Mutations in a minibinder against archaeal Archease

Target, Archease: MDYEFLDITSDVMFRAYGANEAELFINAGRAMFSVICEIESVKPEKTVEITVSAEGVEELLFEWLSRLLTESEIEEIFFSEFLVDEIREKDGQHTLKGRALGEDASVEKGGTLVKGVTYYSFKIEEKEDMLVATVTLDI

Starting binder: MSEEERRERRERNKEIAKEVMASYAKYLAEVPKDKSEEEIADVLAEILNNYLDRYPGVEYSEPLWDFLFDLLKRRLLPR

Predicted starting complex, target first:
């Protein structure tokens, strides 16, 4: 190979942990919104209901995070609290019902613009009785 | 158009946007960042055409296009 292009890393990568899938998804949402906004100052006063489905747990996490980002953008709400009410599996299809809670977005509480959730290094692993998700955000 | 009709259109456009943006999110997840306005418009046009084919009761309108395109530009281009 005579030459190659290198990726310039300007993205954000995080790991989220959970004792189960629901806790993992909650913590992944918190990780993403800690990039998007001043999450500790965002009051969990408005509720958005979320339903997503996918054929696998990794795909379901992608759909969960992507939906949170889209809802935040469209409704103009910063989220600070996340609830997973149910994850149901039937015939290879996983469905998550949950909620995201926050307040109207403001410049004062804004953080970094997240362009999207990527498939780059996207995975869920089990380590020492914990689930670990690795996620890369395009900024 | 009445104020009530404008409000109803905006709420419908938000619902359409949520589903269109779900499709766009999968595209974004695979593609390098730094999109041009032309590429954003081309991909949006394809996704929106597929949505309108699936839901024939929904009509294309320029306000719908502008709403979707502005959302994507705000997300994908510098402020």
């Amino acid at each position: 190979m005579d030459y190659e292009f290198l990726d310039i890393t300007s993205d954000v990568m995080f790991r989220a942990y959970g004792a189960n899938e629901a806790e993992l998804f909650i913590n992944a949402g918190r990780a993403m919104f800690s990039v998007i906004c001043e999450i500790e100052s965002v009051k969990p006063e408005k509720t958005v209901e979320i339903t997503v489905s996918a054929e696998g747990v990794e795909e379901l996490l992608f759909e969960w995070l992507s939906r949170l980002l889209t809802e935040s953008e469209i409704e103009e709400i910063f989220f600070s609290e996340f609830l997973v009410d149910e994850i149901r599996e039937k015939d290879g299809q996983h469905t998550l019902k949950g909620r995201a809670l926050g307040e109207d977005a403001s410049v004062e509480k804004g953080g970094t613009l997240v362009k999207g959730v990527t498939y780059y290094s996207f995975k869920i692993e089990e380590k020492e009785d914990m689930l670990v998700a690795t996620v890369t955000l395009d900024i | 158009m009445s104020e009530e009709e404008r409000r109803e259109r905006r709420e419908r456009n938000k619902e359409i946007a949520k589903e269109v943006m779900a499709s766009y999110a999968k595209y974004l997840a695979e593609v390098p960042k730094d999109k041009s306005e032309e590429e954003i418009a081309d991909v949006l046009a394809e996704i929106l055409n597929n949505y309108l084919d699936r839901y024939p009761g929904v009509e294309y309108s320029e306000p719908l296009w502008d709403f979707l395109f502005d959302l994507l530009k705000r997300r994908l281009l510098p402020r």

Every structure and effect described here was predicted, with no input from binding measurements.

Design 1. The mutation L to D at position 76, in the binder's third helix, made the modelled interface deteriorate sharply. L76 had rested against target K115, whereas the mutant could not be placed reliably on the target. Aspartate might have paired with that lysine, so the result suggested that leucine's nonpolar bulk or helix preference mattered more. The starting binder remained the parent sequence.

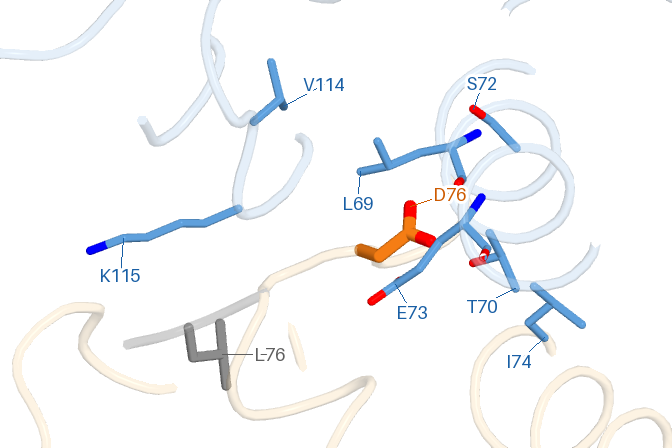
L to D at position 76, overlaid on the earlier pose, with the old side chain gray, the new one orange and target residues, including V114 and K115, blue. Each close-up shows one of several predicted models, with close polar atoms joined by dashes; only those that persist from model to model count as bonds in the text.

Design 2. With K to R at position 26 in the first helix and L to N at position 71 in the third, the modelled interface was essentially unchanged. R26 preserved the salt bridge to target E63, while N71 only grazed target E73, against which leucine had packed. The binder shifted, losing packing by its R75 but gaining contacts through its K18, F67 and L77, which may have offset the losses. Neither mutation was kept.

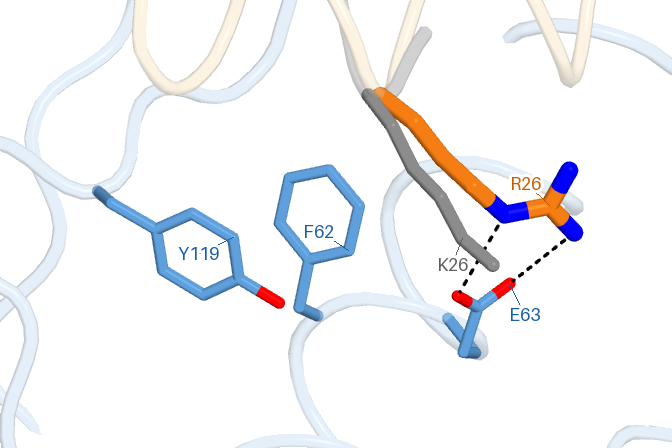
K to R at position 26, with target F62, E63 and Y119.

Design 3. Combining K to R at position 26 with V to I at position 43 improved the modelled interface greatly. Lysine's salt bridge to target E63 gave way to an arginine that hydrogen-bonded to target Y119 and lay against it, a pairing suited to the flat guanidinium group. Position 43, in the second helix, had no lasting target contact before or after, though isoleucine may have altered the binder's own packing. Neither mutation could be credited alone, and both entered the parent sequence.

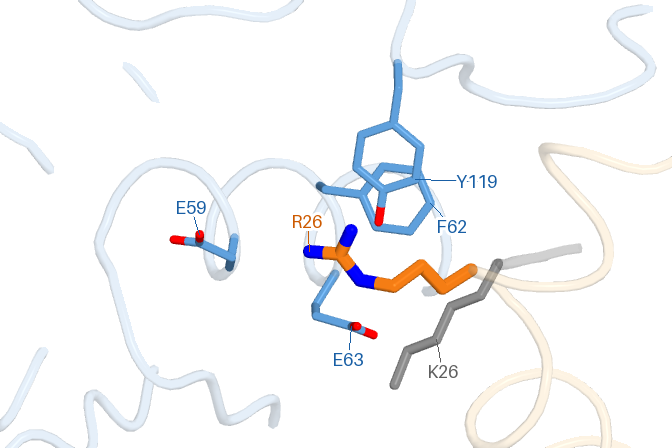
K to R at position 26, with target E59, F62, E63 and Y119.

Design 4. A large deterioration of the modelled interface followed K to V at position 18 and R to F at position 79. K18, in the first helix, had formed salt bridges with target E71 and E75; valine still packed nearby but had no charge to offer. The terminal R79 had paired with target D11 and D138 and hydrogen-bonded to the backbone of target I139, while phenylalanine merely brushed target K115. Either loss of charge pairing could have been responsible, and both mutations were dropped.

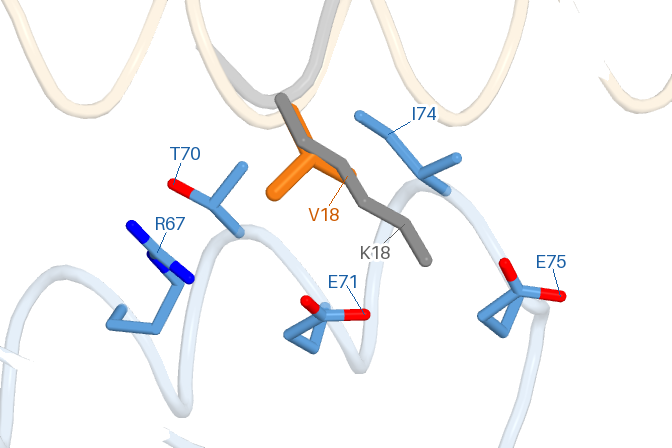
K to V at position 18, with target R67, E71, I74 and E75.

Design 5. When K to V at position 18 came with L to F at position 71, the modelled interface deteriorated severely. In the parent sequence, K18 paired with target E71 and E75, and L71 lay against target E73 and I74. No dependable pose emerged for the mutant, so any effect of the larger ring could not be separated from the missing charge. The parent sequence stood.

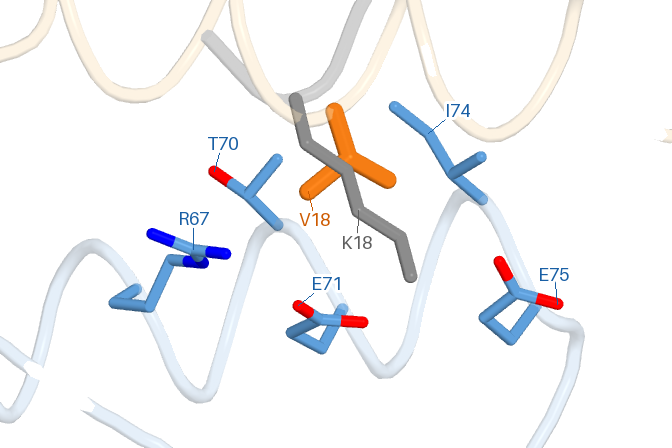
K to V at position 18, with target T70, E71, I74 and E75.

Design 6. The mutations K to T at position 18 and R to Q at position 79 caused the modelled interface to deteriorate and were discarded. T18 packed against target R67, and Q79 made only glancing contact with target K115 and I139. The salt bridges from both positions disappeared, suggesting that neutral polar groups were poor substitutes for positive charges beside these acidic patches.

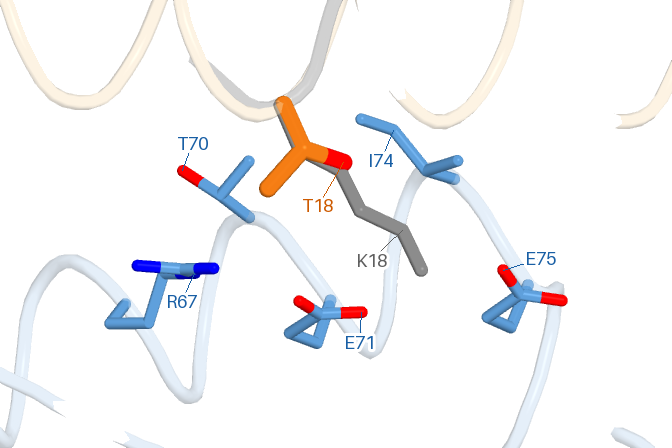
K to T at position 18, with target R67, E71 and E75.

Design 7. After N to A at position 13 and I to V at position 40, the modelled interface improved. These positions, in the first and second helices, made no persistent target contact in either form, but binder R74 gained a backbone hydrogen bond to target K115. Alanine favors helices more than asparagine does, so an indirect effect through the fold was plausible, although neither mutation was tried alone. Both were carried forward.

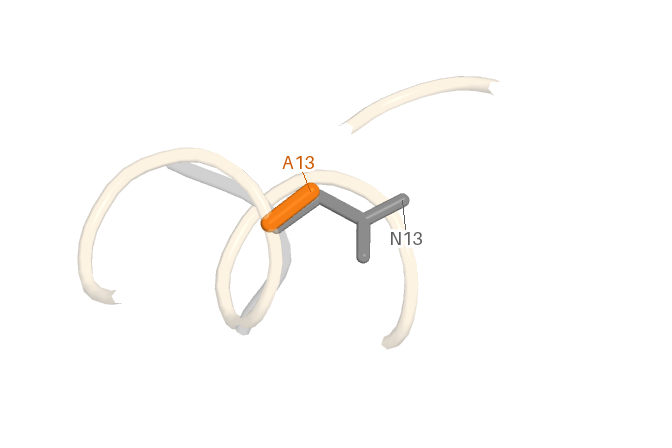
N to A at position 13, with no target residue near enough to be drawn.

Design 8. Changing M to L at position 21, in the first helix, led the modelled interface to deteriorate. Both side chains lay against target T70, but binder R74 lost its backbone hydrogen bond to target K115. The local contacts offered little explanation; perhaps flexible, unbranched methionine fitted the surface better. M21 was retained.

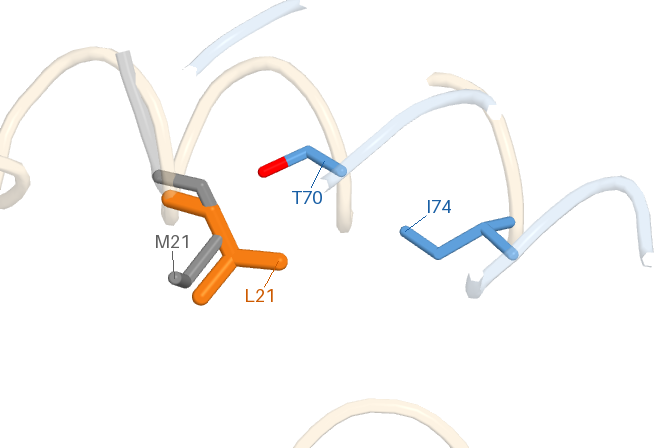
M to L at position 21, with target T70 and I74.

Design 9. With K to A at position 18, the modelled interface deteriorated markedly. Lysine had laid its long chain along target E71, I74 and E75 and paired its charge with the glutamates, whereas alanine scarcely reached the surface. The backbone hydrogen bond from binder R74 to target K115 also went. This single mutation isolated the importance of K18, probably a matter of both reach and charge, and the lysine stayed.

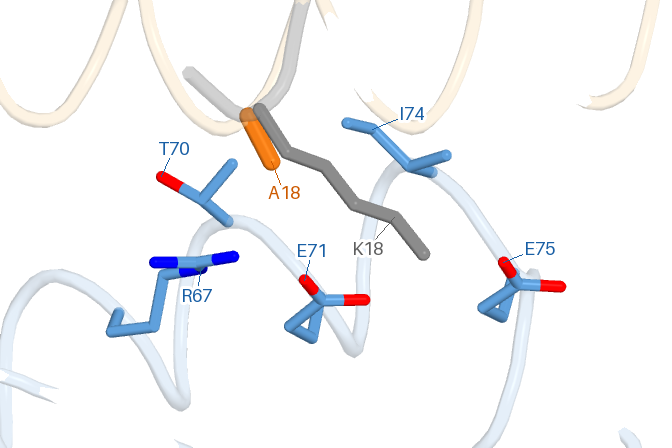
K to A at position 18, with target R67, T70, E71, I74 and E75.

Design 10. The mutation L to K at position 71 produced a large deterioration in the modelled interface. Lysine still touched target E73 but formed no salt bridge with it, and leucine's contact with target I74 was gone. Other losses included the hydrogen bond from binder R75 to target T70. Despite its acidic neighbor, this site appeared to prefer a hydrophobic side chain, and the parent sequence kept L71.

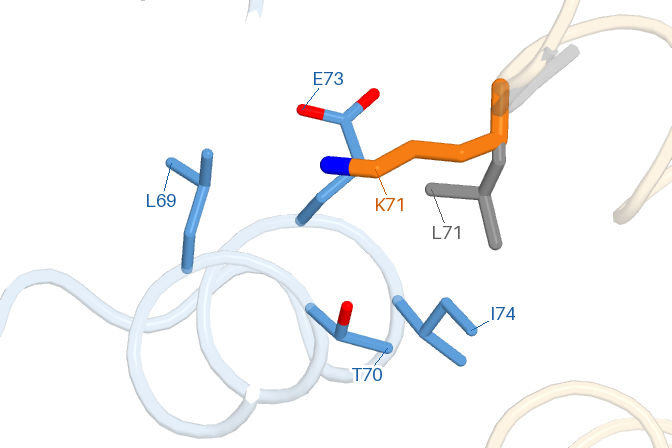
L to K at position 71, with target L69, T70, E73 and I74.

Design 11. On mutation of R to Y at position 74, in the third helix, the modelled interface deteriorated. Arginine had packed against target E73, formed a salt bridge with it and made a backbone hydrogen bond to target K115. Tyrosine exchanged these for packing against target L113, which apparently did not compensate. The mutation was set aside.

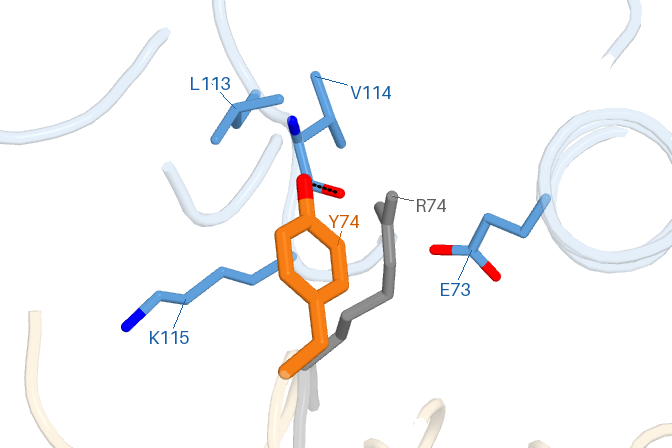
R to Y at position 74, with target E73, L113 and K115.

Design 12. Changing F to I at position 67, in the third helix, improved the modelled interface. Phenylalanine had only skimmed target I74, while isoleucine settled against it. The smaller, branched side chain probably matched this hydrophobic spot better than a flat ring. The gain came even though binder K14 lost its salt bridge to target E75, and I67 joined the parent sequence.

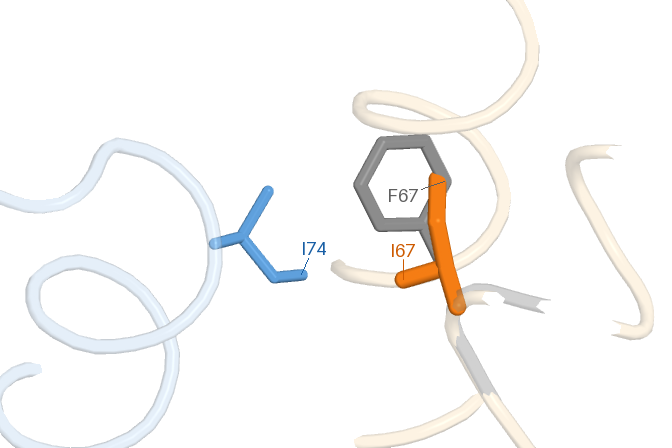
F to I at position 67, with target I74.

Design 13. The mutation R to Q at position 75, in the third helix, made the modelled interface deteriorate. On the target, arginine had packed against L69, paired with E73 and hydrogen-bonded to T70 and the backbone of K115. Glutamine kept only a faint contact with that lysine. Being shorter and neutral, it presumably could not span the same network, and it was not adopted.

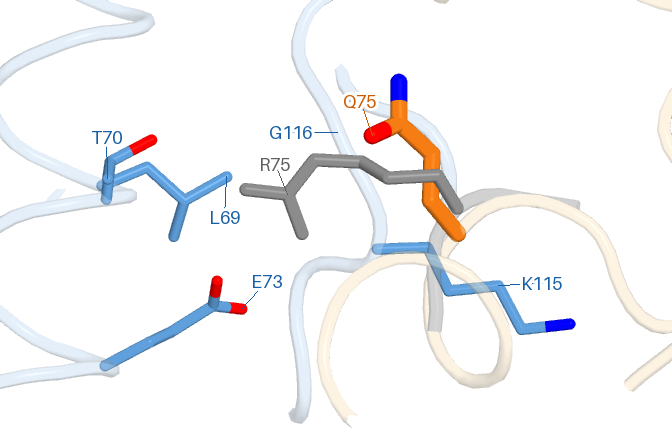
R to Q at position 75, with target L69, T70, E73 and K115.

Design 14. Together, K to M at position 14 and R to W at position 74 brought a steep deterioration of the modelled interface. M14, in the first helix, maintained lysine's packing against target I74. W74, like the earlier tyrosine, lay against target L113 and gave up the links to target E73 and K115. That resemblance pointed to position 74, though a cost from M14 could not be excluded. New salt bridges from binder R26 and K33 did not rescue the design, and the parent sequence was unchanged.

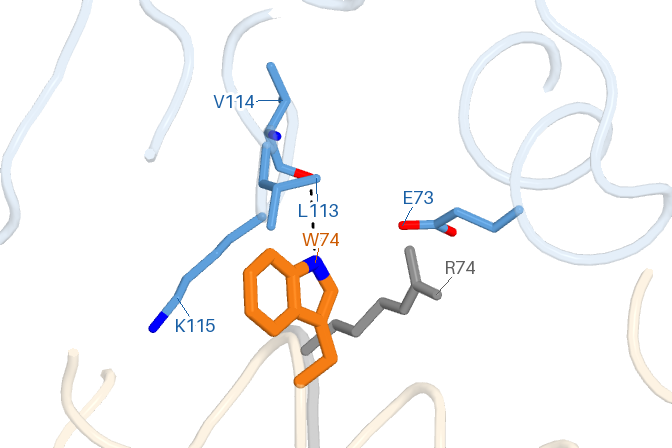
R to W at position 74, with target E73, L113 and K115.

Design 15. With L to D at position 71, the modelled interface deteriorated heavily. Leucine's packing against target E73 and I74 was replaced by a negative charge close to that same glutamate. Repulsion probably disturbed the neighbors too, since binder R74 lost its packing against target E73, and binder R75 lost its bonds to target T70 and E73. The mutation was rejected.

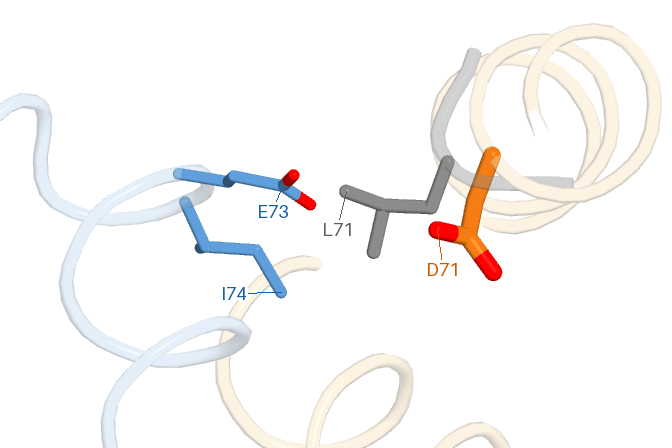
L to D at position 71, with target E73 and I74.

Design 16. Pairing R to K at position 26 with L to K at position 71 made the modelled interface deteriorate greatly. K26 still lay against target Y119, and K71 kept the packing against target E73 and I74 while adding a hydrogen bond to the glutamate's backbone. Binder K33 lost contact with target D138, but the contacts did not account for so large a decline. Design 10 made K71 the likelier cause, possibly through the cost of partly burying its charge. Neither mutation was kept.

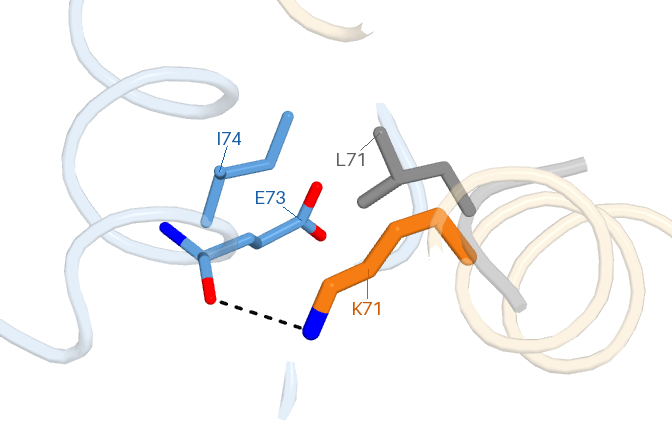
L to K at position 71, with target E73 and I74.

The best sequence overall came from design 12, whose modelled interface was confidently predicted and greatly improved over the start. It carried N to A at position 13, K to R at position 26, I to V at position 40, V to I at position 43 and F to I at position 67.

Final binder: MSEEERRERRERAKEIAKEVMASYARYLAEVPKDKSEEEVADILAEILNNYLDRYPGVEYSEPLWDILFDLLKRRLLPR

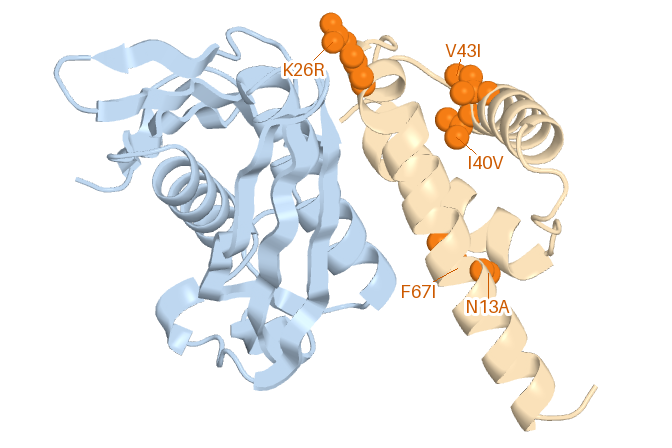
The final complex, with the target pale blue, the binder pale orange and side chains that differ from the start as orange spheres.

The predictions favored a binder whose first and third helices met the target's acidic residues with long, positive side chains. The clearest cases were binder K18 against target E71 and E75, and binder R74 and R75 against target E73, with further hydrogen bonds to target K115. Binder R79 paired with target D11 and D138, and binder R26 lay against target Y119, although these positions were only ever changed alongside others. The same caution applied to binder A13, V40 and I43, which lacked lasting target contacts.

Among those charges, the predictions favored well-fitted nonpolar side chains: binder M21 on target T70, binder I67 on target I74, and binder L71 across target E73 and I74. On the binder, they disfavored short neutral residues at position 18, leucine at 21, a charge of either sign at 71, aromatic rings at 74, glutamine at 75 and aspartate in place of leucine at 76. A nearby opposite charge on the target was not enough to justify replacing either L71 or L76 with a charged residue.